Nanobody mutations against an addiction module toxin from the Patescibacteria group

Target sequence (possibly a single domain of the toxin): MYSIIRTKAFERSYKRLKQSGMKEQVIDSLKNVIDTLASGKTLASNHRDHKLTGYFSEYRECHVRPNLLLVYQIDHGNLILILVDIGSHPYLFG

Starting nanobody, numbered sequentially along the chain: QVQLVETGGGLVQTGGSLRLSCKASGRTDEILFVGWFRQAPGKERDFVAKILVDVGITTYADSVKGRFTISRDNASNMVYLLMNNLKPEDTAVYYCAAKLRPGYSLDRAETWDYWGQGTQVTVSS

Structure prediction before any mutation:
């Protein structure tokens, strides 16, 4: 439905997480979150999806796992999902 | 390590235009955002604009929307700030900044990782 664009930051962070032993259940959770967002649907409440504040307000974060966050943007007008970065809260926002 | 160098500042009359350039060098492949801030005498560094460098999505402070355009040339690691319809209140030192990770409040100068030395823009009446 939506075209998916990955930043270089997202690609590097994802590769690092996989190389450090990210479990298959976590990978599946991430895929489900991405597929849900790319279909234009809202995430279930357990993902704690919300807008970031300030001039970062067009970006959102959600929890793939309690300690693993996805930072993303959706451009509904152009049907684009942008995967900005992924990681722990300290890594992303520290 | 990232180094940023601004050029293109100067003196311009009200209603005029100026284009600032920011050249990035070093570990430029790790830059997520490039932004422009400005600091007038006696004031804090204020957010002007930012660009998500891989995608080209831009964000502007309300005070410059419609007058300023941030853009990037990926091949040259250059980011530009085209400033049109300049006003005396745009007078400031303009700084280029880089951010390697997402962050809270990217409108706040203290959240950015690397800074240029700044270039003076003076808008005369």
């Amino acid at each position: 439905m939506y075209s998916i664009i990955r930043t270089k930051a997202f690609e590097r962070s994802y590769k690092r997480l996989k190389q450090s032993g990210m479990k298959e259940q976590v990978i599946d959770s991430l895929k489900n979150v991405i597929d849900t967002l790319a279909s234009g649907k809202t995430l279930a409440s357990n993902h704690r999806d919300h807008k970031l504040t300030g001039y970062f307000s067009e970006y959102r974060e959600c929890h793939v796992r309690p300690n693993l966050l996805l930072v993303y943007q959706i451009d509904h007008g152009n049907l684009i999902l942008i995967l900005v970065d992924i990681g722990s809260h300290p890594y992303l926002f520290g | 390590q990232v180094q940023l160098v601004e050029t293109g500042g100067g003196l311009v009359q009200t209603g005029g235009s100026l284009r600032l350039s920011c050249k990035a060098s070093g570990r430029t492949d790790e830059i997520l955002f490039v932004g422009w801030f400005r600091q007038a005498p006696g004031k804090e560094r204020d957010f002007v604009a930012k660009i998500l460098v891989d995608v080209g999505i831009t964000t502007y402070a309300d005070s410059v929307k419609g007058r300023f355009t941030i853009s990037r040339d990926n091949a040259s690691n250059m980011v530009y700030l085209l400033m049109n319809n300049l006003k005396p209140e745009d007078t400031a030192v303009y700084y280029c900044a880089a951010k390697l990770r997402p962050g809270y409040s990217l409108d706040r100068a203290e959240t950015w990782d690397y800074w240029g030395q700044g270039t003076q823009v003076t808008v005369s009446s």

All structures here were modelled, and every effect on binding is a prediction, not a measurement.

1. Introducing Y104K gave tighter predicted binding. In CDR3, the tyrosine had hydrogen-bonded to target H89 and rested against target F93. The lysine gave up that bond but stayed against F93 and also reached target L52, so its long, flexible chain may have fitted this nonpolar patch better than a rigid ring. The mutant became the parent, the design on which further mutations were made.

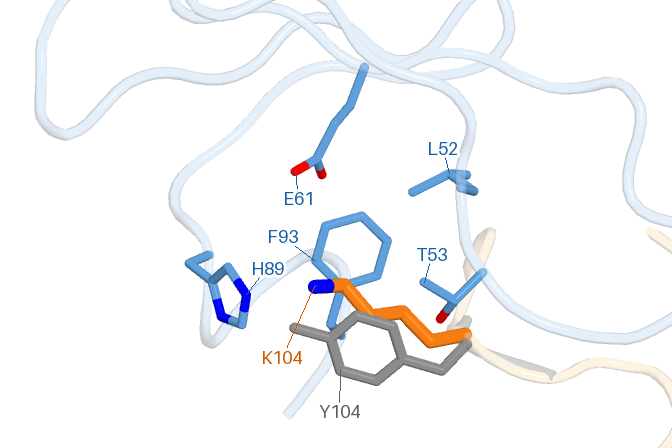
Y104K with target L52, T53, E61, H89 and F93, showing the old side chain in gray, the new in orange and target residues in blue. These views use one predicted model apiece and draw its polar contacts as dashes; some don't hold up in repeat predictions, and the text doesn't count them.

2. With I57A, predicted binding improved. The CDR2 isoleucine had lain against target strand residues Q73 and I82, whereas alanine only grazed target Y59 and Q73. Binder L52 meanwhile gained contact with target T7, which suggested that removing bulk let the loop settle differently. I57A was carried forward.

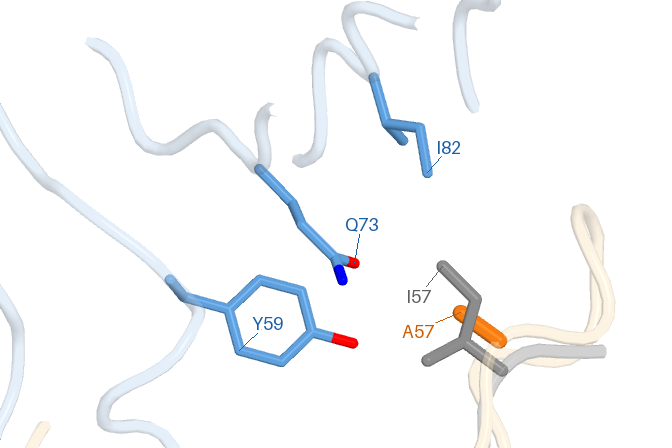
I57A with target Y59, Q73 and I82.

3. The change D54H made the modelled hold on the target far looser. This CDR2 aspartate had contacted target T7 and K8, forming a hydrogen bond to the K8 backbone and a salt bridge to its side chain. Histidine, bulkier and mostly neutral, made no lasting contact. Binder D29 also lost its bond to target R12, and binder P102 and G103 their contacts with target L92. The parent was kept.

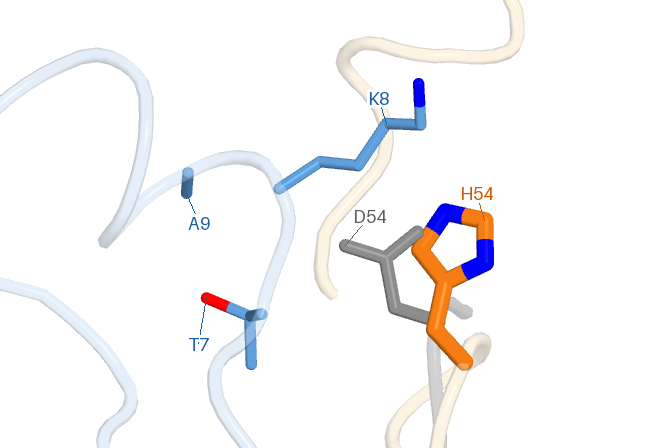
D54H with target T7, K8 and A9.

4. The verdict on L32T was a large loss of predicted affinity. The CDR1 leucine had sat against target T7 and V84, and with threonine the nanobody could not be placed reliably on the target. A shorter, more polar side chain probably could not cover this surface. The mutation was dropped.

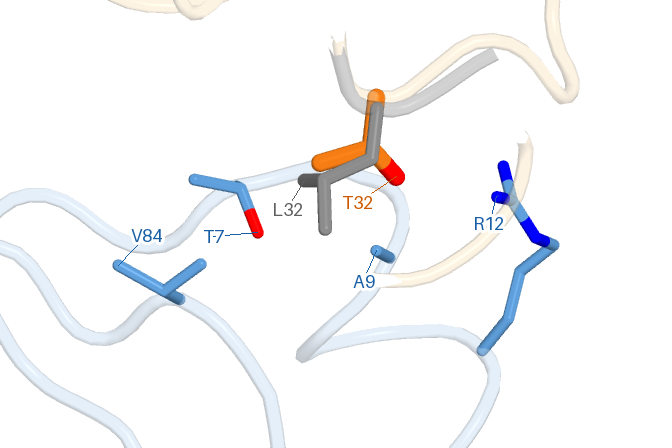
L32T with target T7, A9, R12 and V84.

5. L106F rendered the nanobody a weaker predicted binder than the parent. Both side chains at this CDR3 position met target F56, so the aromatic ring added no new partner. A salt bridge that the parent made between binder K104 and target E61 disappeared, perhaps because the larger residue shifted the loop. Leucine was retained.

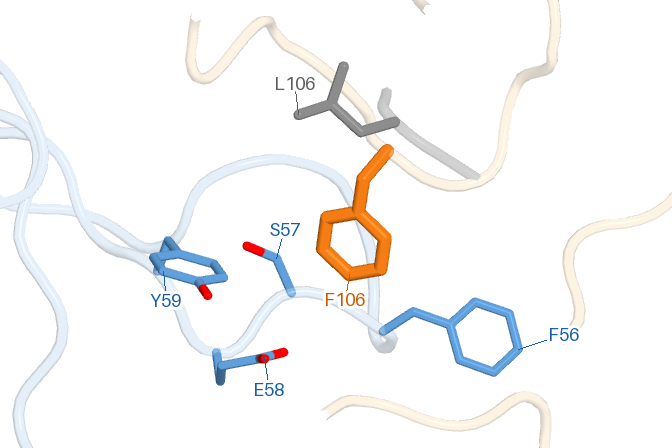
L106F with target F56, S57, E58 and Y59.

6. When L100V was introduced, modelled binding tightened. Neither residue at this CDR3 position touched the target consistently, so the effect was probably indirect, through loop shape. The backbones of binder P102 and G103 gained hydrogen bonds to target Y59, and binder K104 gained one to target H89. The salt bridges from binder D54 to target K8 and binder K104 to target E61 were lost. This mutant became the parent.

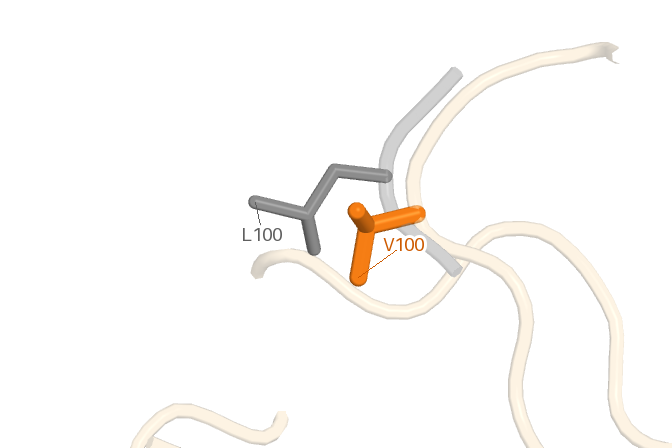
L100V, with no target residue near enough to be drawn.

7. In the case of K50T, predicted binding improved. The parent's CDR2 lysine had leaned on target F56, while threonine had no stable partner. Binder F33 gained contact with F56, binder F47 switched from F56 to target Y55, and binder L52 traded target I82 for Y59; binder V55 lost target I5. The shorter side chain may have made room for its neighbors to fit the target's aromatic loop. K50T was carried forward.

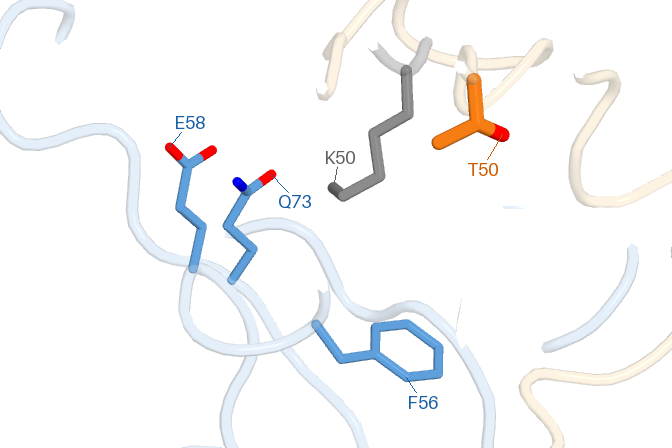
K50T with target F56, E58 and Q73.

8. The effect of E30R was a looser predicted hold. The CDR1 glutamate had only brushed R12 on a target helix, but arginine put a second positive charge close to it, making repulsion a likely cause. Contacts elsewhere also shifted: binder F33 left target F56, for example, and binder L52 moved from target Y59 back to I82. The parent was kept.

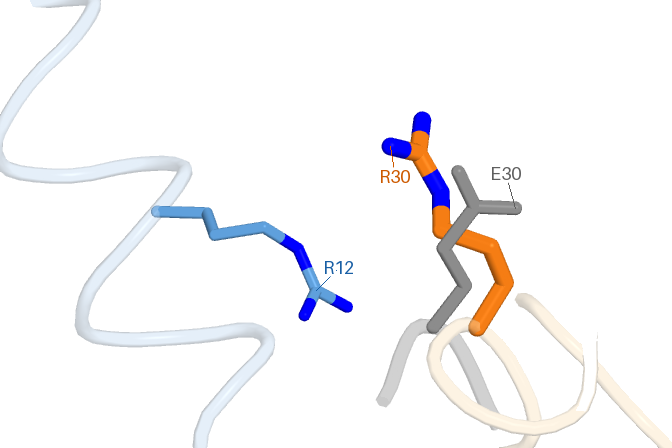
E30R with target R12.

9. P102H came out as a large predicted loss. The CDR3 proline had nestled among target F56, V71, D85 and L92, and the histidine mutant yielded no trustworthy model of the complex. A compact ring that also stiffens the backbone probably suited this largely nonpolar site better than a larger, polar one. Proline was retained.

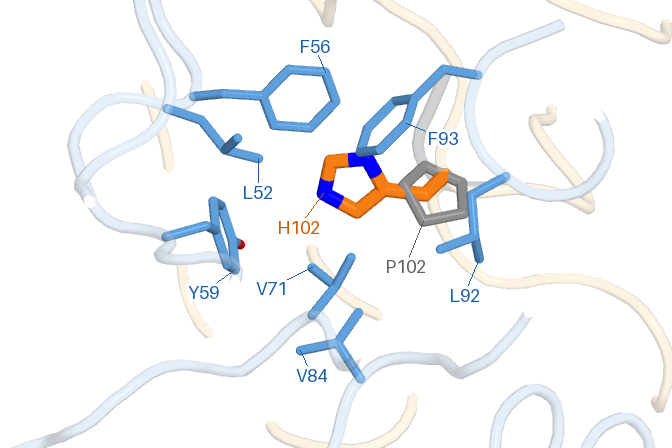
P102H with target L52, F56, Y59, V71, V84, L92 and F93.

10. Relative to the parent, T59W made the nanobody a far weaker predicted binder. The CDR2 threonine had contacted target Y55, whereas tryptophan lay against target F56 and Q73. New contacts appeared, including binder A61 with Y55, but binder F33 lost F56, binder L52 lost target Y59, and binder D62 lost its backbone hydrogen bond to Y55. The bulky ring seemed to displace a better arrangement, and it was not kept.

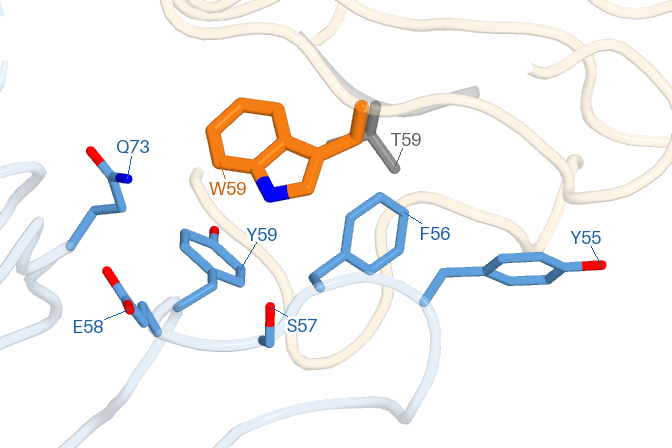
T59W with target Y55, F56, S57, E58, Y59 and Q73.

11. Introducing D54L led to far looser predicted binding. In the current parent, the aspartate had both its hydrogen bond to the target K8 backbone and its salt bridge with K8. Leucine is similar in shape, but its side chain can form neither, which may be why no dependable binding position emerged. The parent was unchanged.

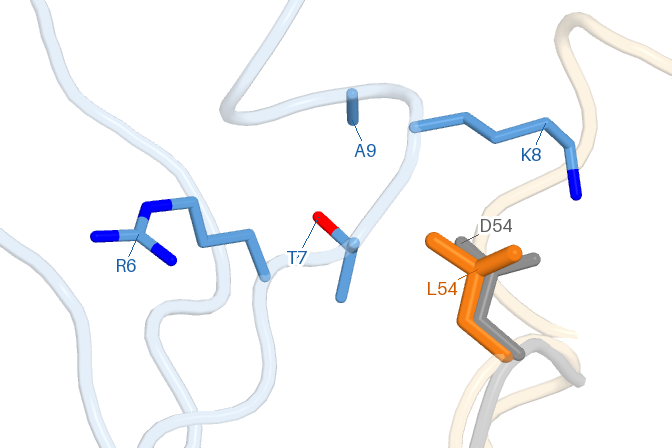
D54L laid onto the parent's pose, with target R6, T7, K8 and A9.

12. With D54Q, predicted binding suffered. Glutamine preserved the contacts with target T7 and K8 and the hydrogen bond to the K8 backbone, but its neutral amide could not form the salt bridge. Keeping part of the aspartate's role may explain why the loss was smaller than with histidine or leucine. The mutation was dropped.

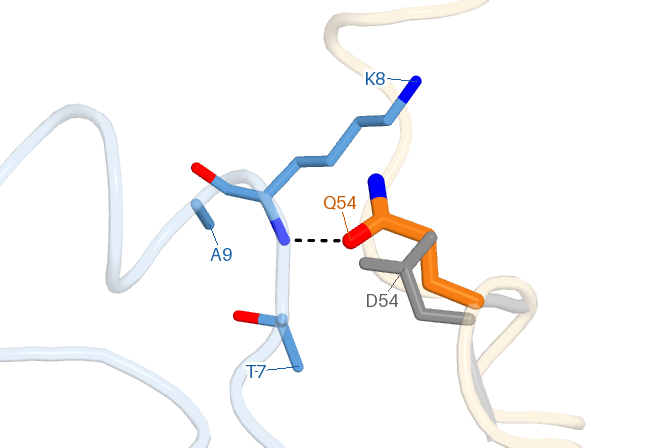
D54Q with target T7, K8 and A9.

13. The change R101S greatly loosened the modelled hold. The CDR3 arginine had lain along target Y91, while serine only skimmed the target helix at Y91 and L92. Arginine offers an aromatic ring a long chain and a flat, charged end, and serine was probably too short to replace that surface. Arginine stayed.

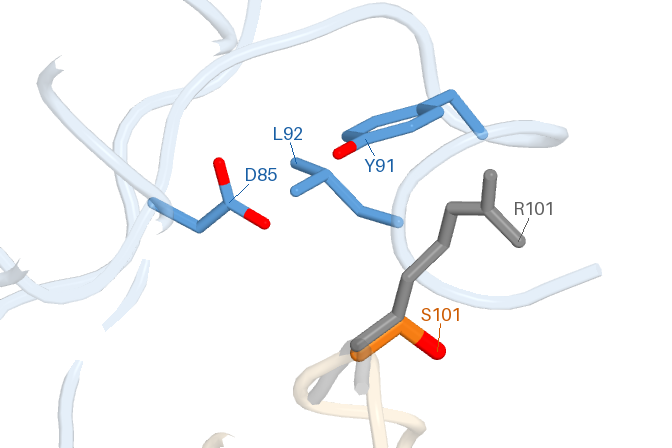
R101S with target D85, Y91 and L92.

14. The verdict on R101G was a large loss of predicted affinity. With no side chain, the position lost target Y91 and found no other partner, and a new contact between binder P102 and target F93 did not compensate. Glycine may also have made CDR3 more flexible, but the serine result pointed to the missing arginine side chain as the shared cause. The parent was kept.

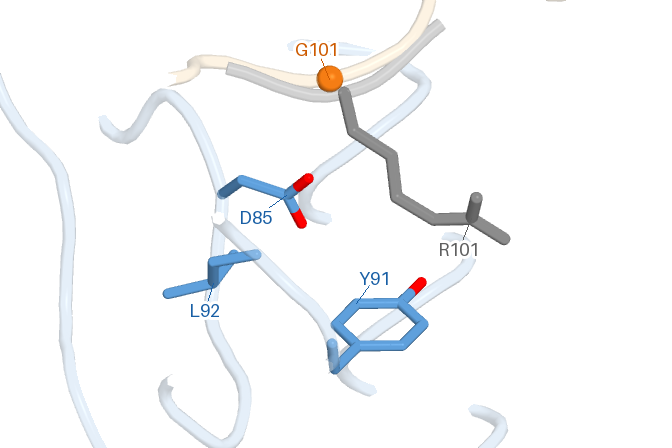
R101G with target D85, Y91 and L92.

15. D54E left the nanobody far less potent than the parent in predicted binding. Glutamate still contacted target T7 and K8 and bonded to the K8 backbone, yet it made no salt bridge despite its negative charge. Binder P102 also lost target F56. The extra methylene probably misplaced the carboxylate, though the contacts did not fully explain why it fared worse than the equally long glutamine. Aspartate was retained.

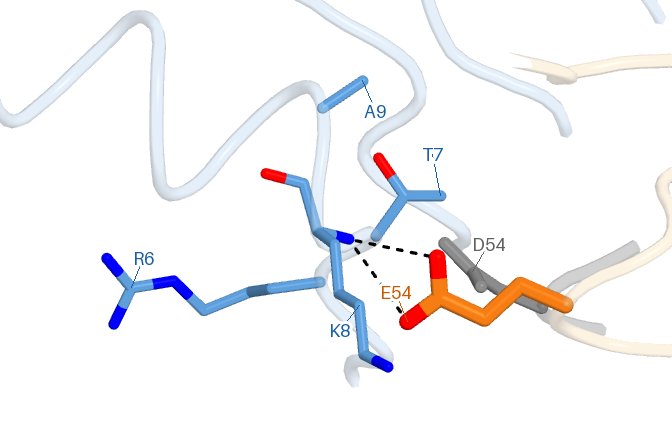
D54E with target R6, T7, K8 and A9.

16. When L52W was introduced, computed binding became far looser. The binder's CDR2 leucine had rested on target Y59, and with tryptophan the complex could not be modelled with confidence. The double ring may have been too large for the available space, but there were no reliable contacts to confirm this. The mutation was dropped.

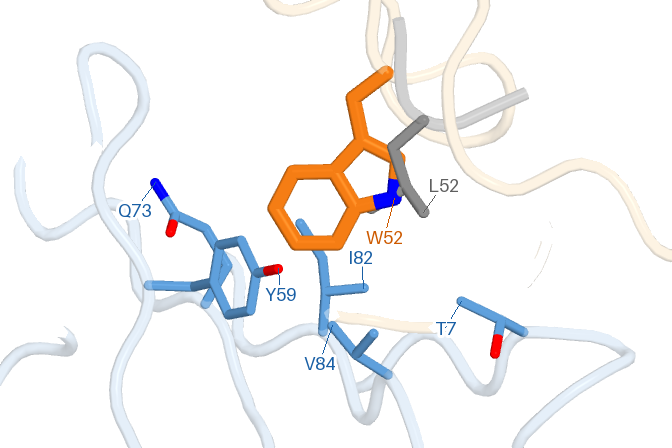
Binder L52W with target T7, Y59, Q73, I82 and V84.

17. As for G103D, predicted binding suffered badly. The CDR3 glycine had formed a backbone-to-backbone hydrogen bond with target L92. Aspartate lost it and made only glancing contact with target L52 and F93. Binder K104 gained a backbone bond to target T53, while binder D62 lost its own to target Y55. A charged side chain probably hindered close approach to this nonpolar surface. Glycine stayed.

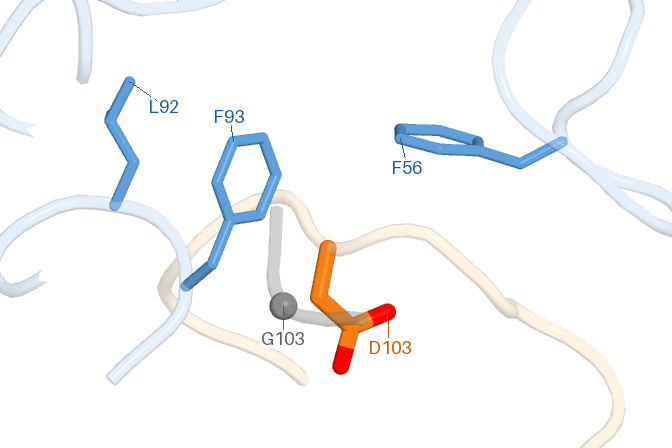
G103D with target F56, L92 and F93.

18. L32G registered as a large predicted loss. It removed the CDR1 side chain that had covered target T7 and V84, and the nanobody's placement became uncertain. Together with L32T, this suggested that the site depended on a sizeable nonpolar residue. The parent was kept.

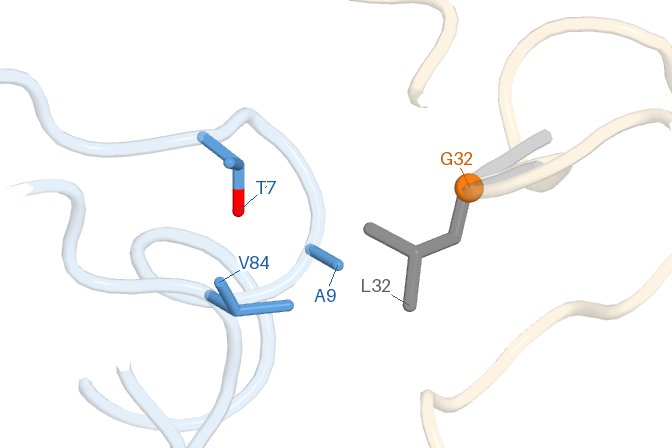
L32G with target T7, A9 and V84.

19. P102Y rendered the nanobody a far weaker predicted binder than the parent. Tyrosine kept target V71 and reached target L52, Y59 and F93, but gave up target F56, D85 and L92. Binder L52 also lost Y59, and binder D62 its backbone bond to target Y55. As with histidine, a larger ring apparently could not reproduce proline's fit, and the mutation was dropped.

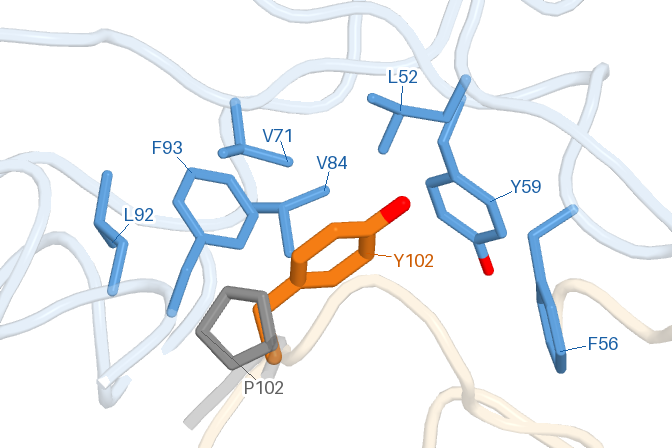
P102Y with target L52, F56, Y59, V71, V84, L92 and F93.

The best design was mutant 7, K50T/I57A/L100V/Y104K. It was predicted to bind far better than the starting nanobody, and its interface was modelled with confidence.

Final sequence: QVQLVETGGGLVQTGGSLRLSCKASGRTDEILFVGWFRQAPGKERDFVATILVDVGATTYADSVKGRFTISRDNASNMVYLLMNNLKPEDTAVYYCAAKVRPGKSLDRAETWDYWGQGTQVTVSS

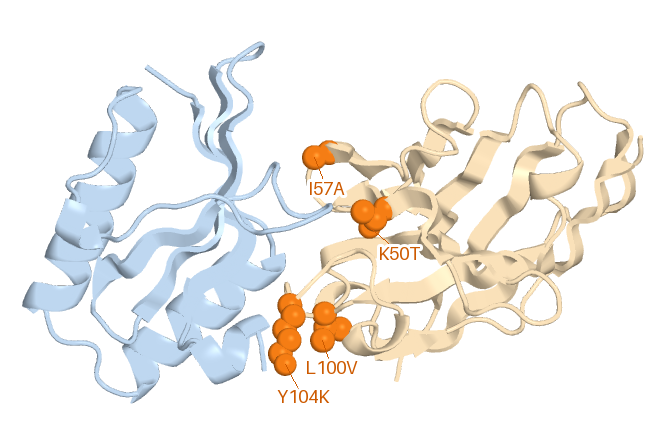
The final complex, with the target in pale blue, the binder in pale orange and side chains that differ from the start as orange spheres.

Overall, the predictions favored anchors in all three CDRs. In CDR1, this meant a nonpolar side chain like L32 over target T7 and V84. In CDR2, it meant the short, acidic D54 engaging both the backbone and the charge of target K8, a role even glutamate did not fill. In CDR3, it meant the long R101 along target Y91, the compact P102 among target F56, V71, D85 and L92, and G103 bonding to the L92 backbone. Beside target F93, lysine was preferred to tyrosine at binder position 104.

The target's aromatic loop residues Y55, F56 and Y59 were covered mainly by binder F33, F47, L52, T59, L106 and D107, of which F33, F47 and D107 were never varied. The models favored smaller residues at binder positions 50, 57 and 100, which made little or no direct contact and probably helped their neighbors fit. They disfavored the aromatic replacements tried at binder positions 52, 59, 102 and 106, shortening L32 or R101, a charged side chain in place of G103, and a positive charge at position 30 facing target R12.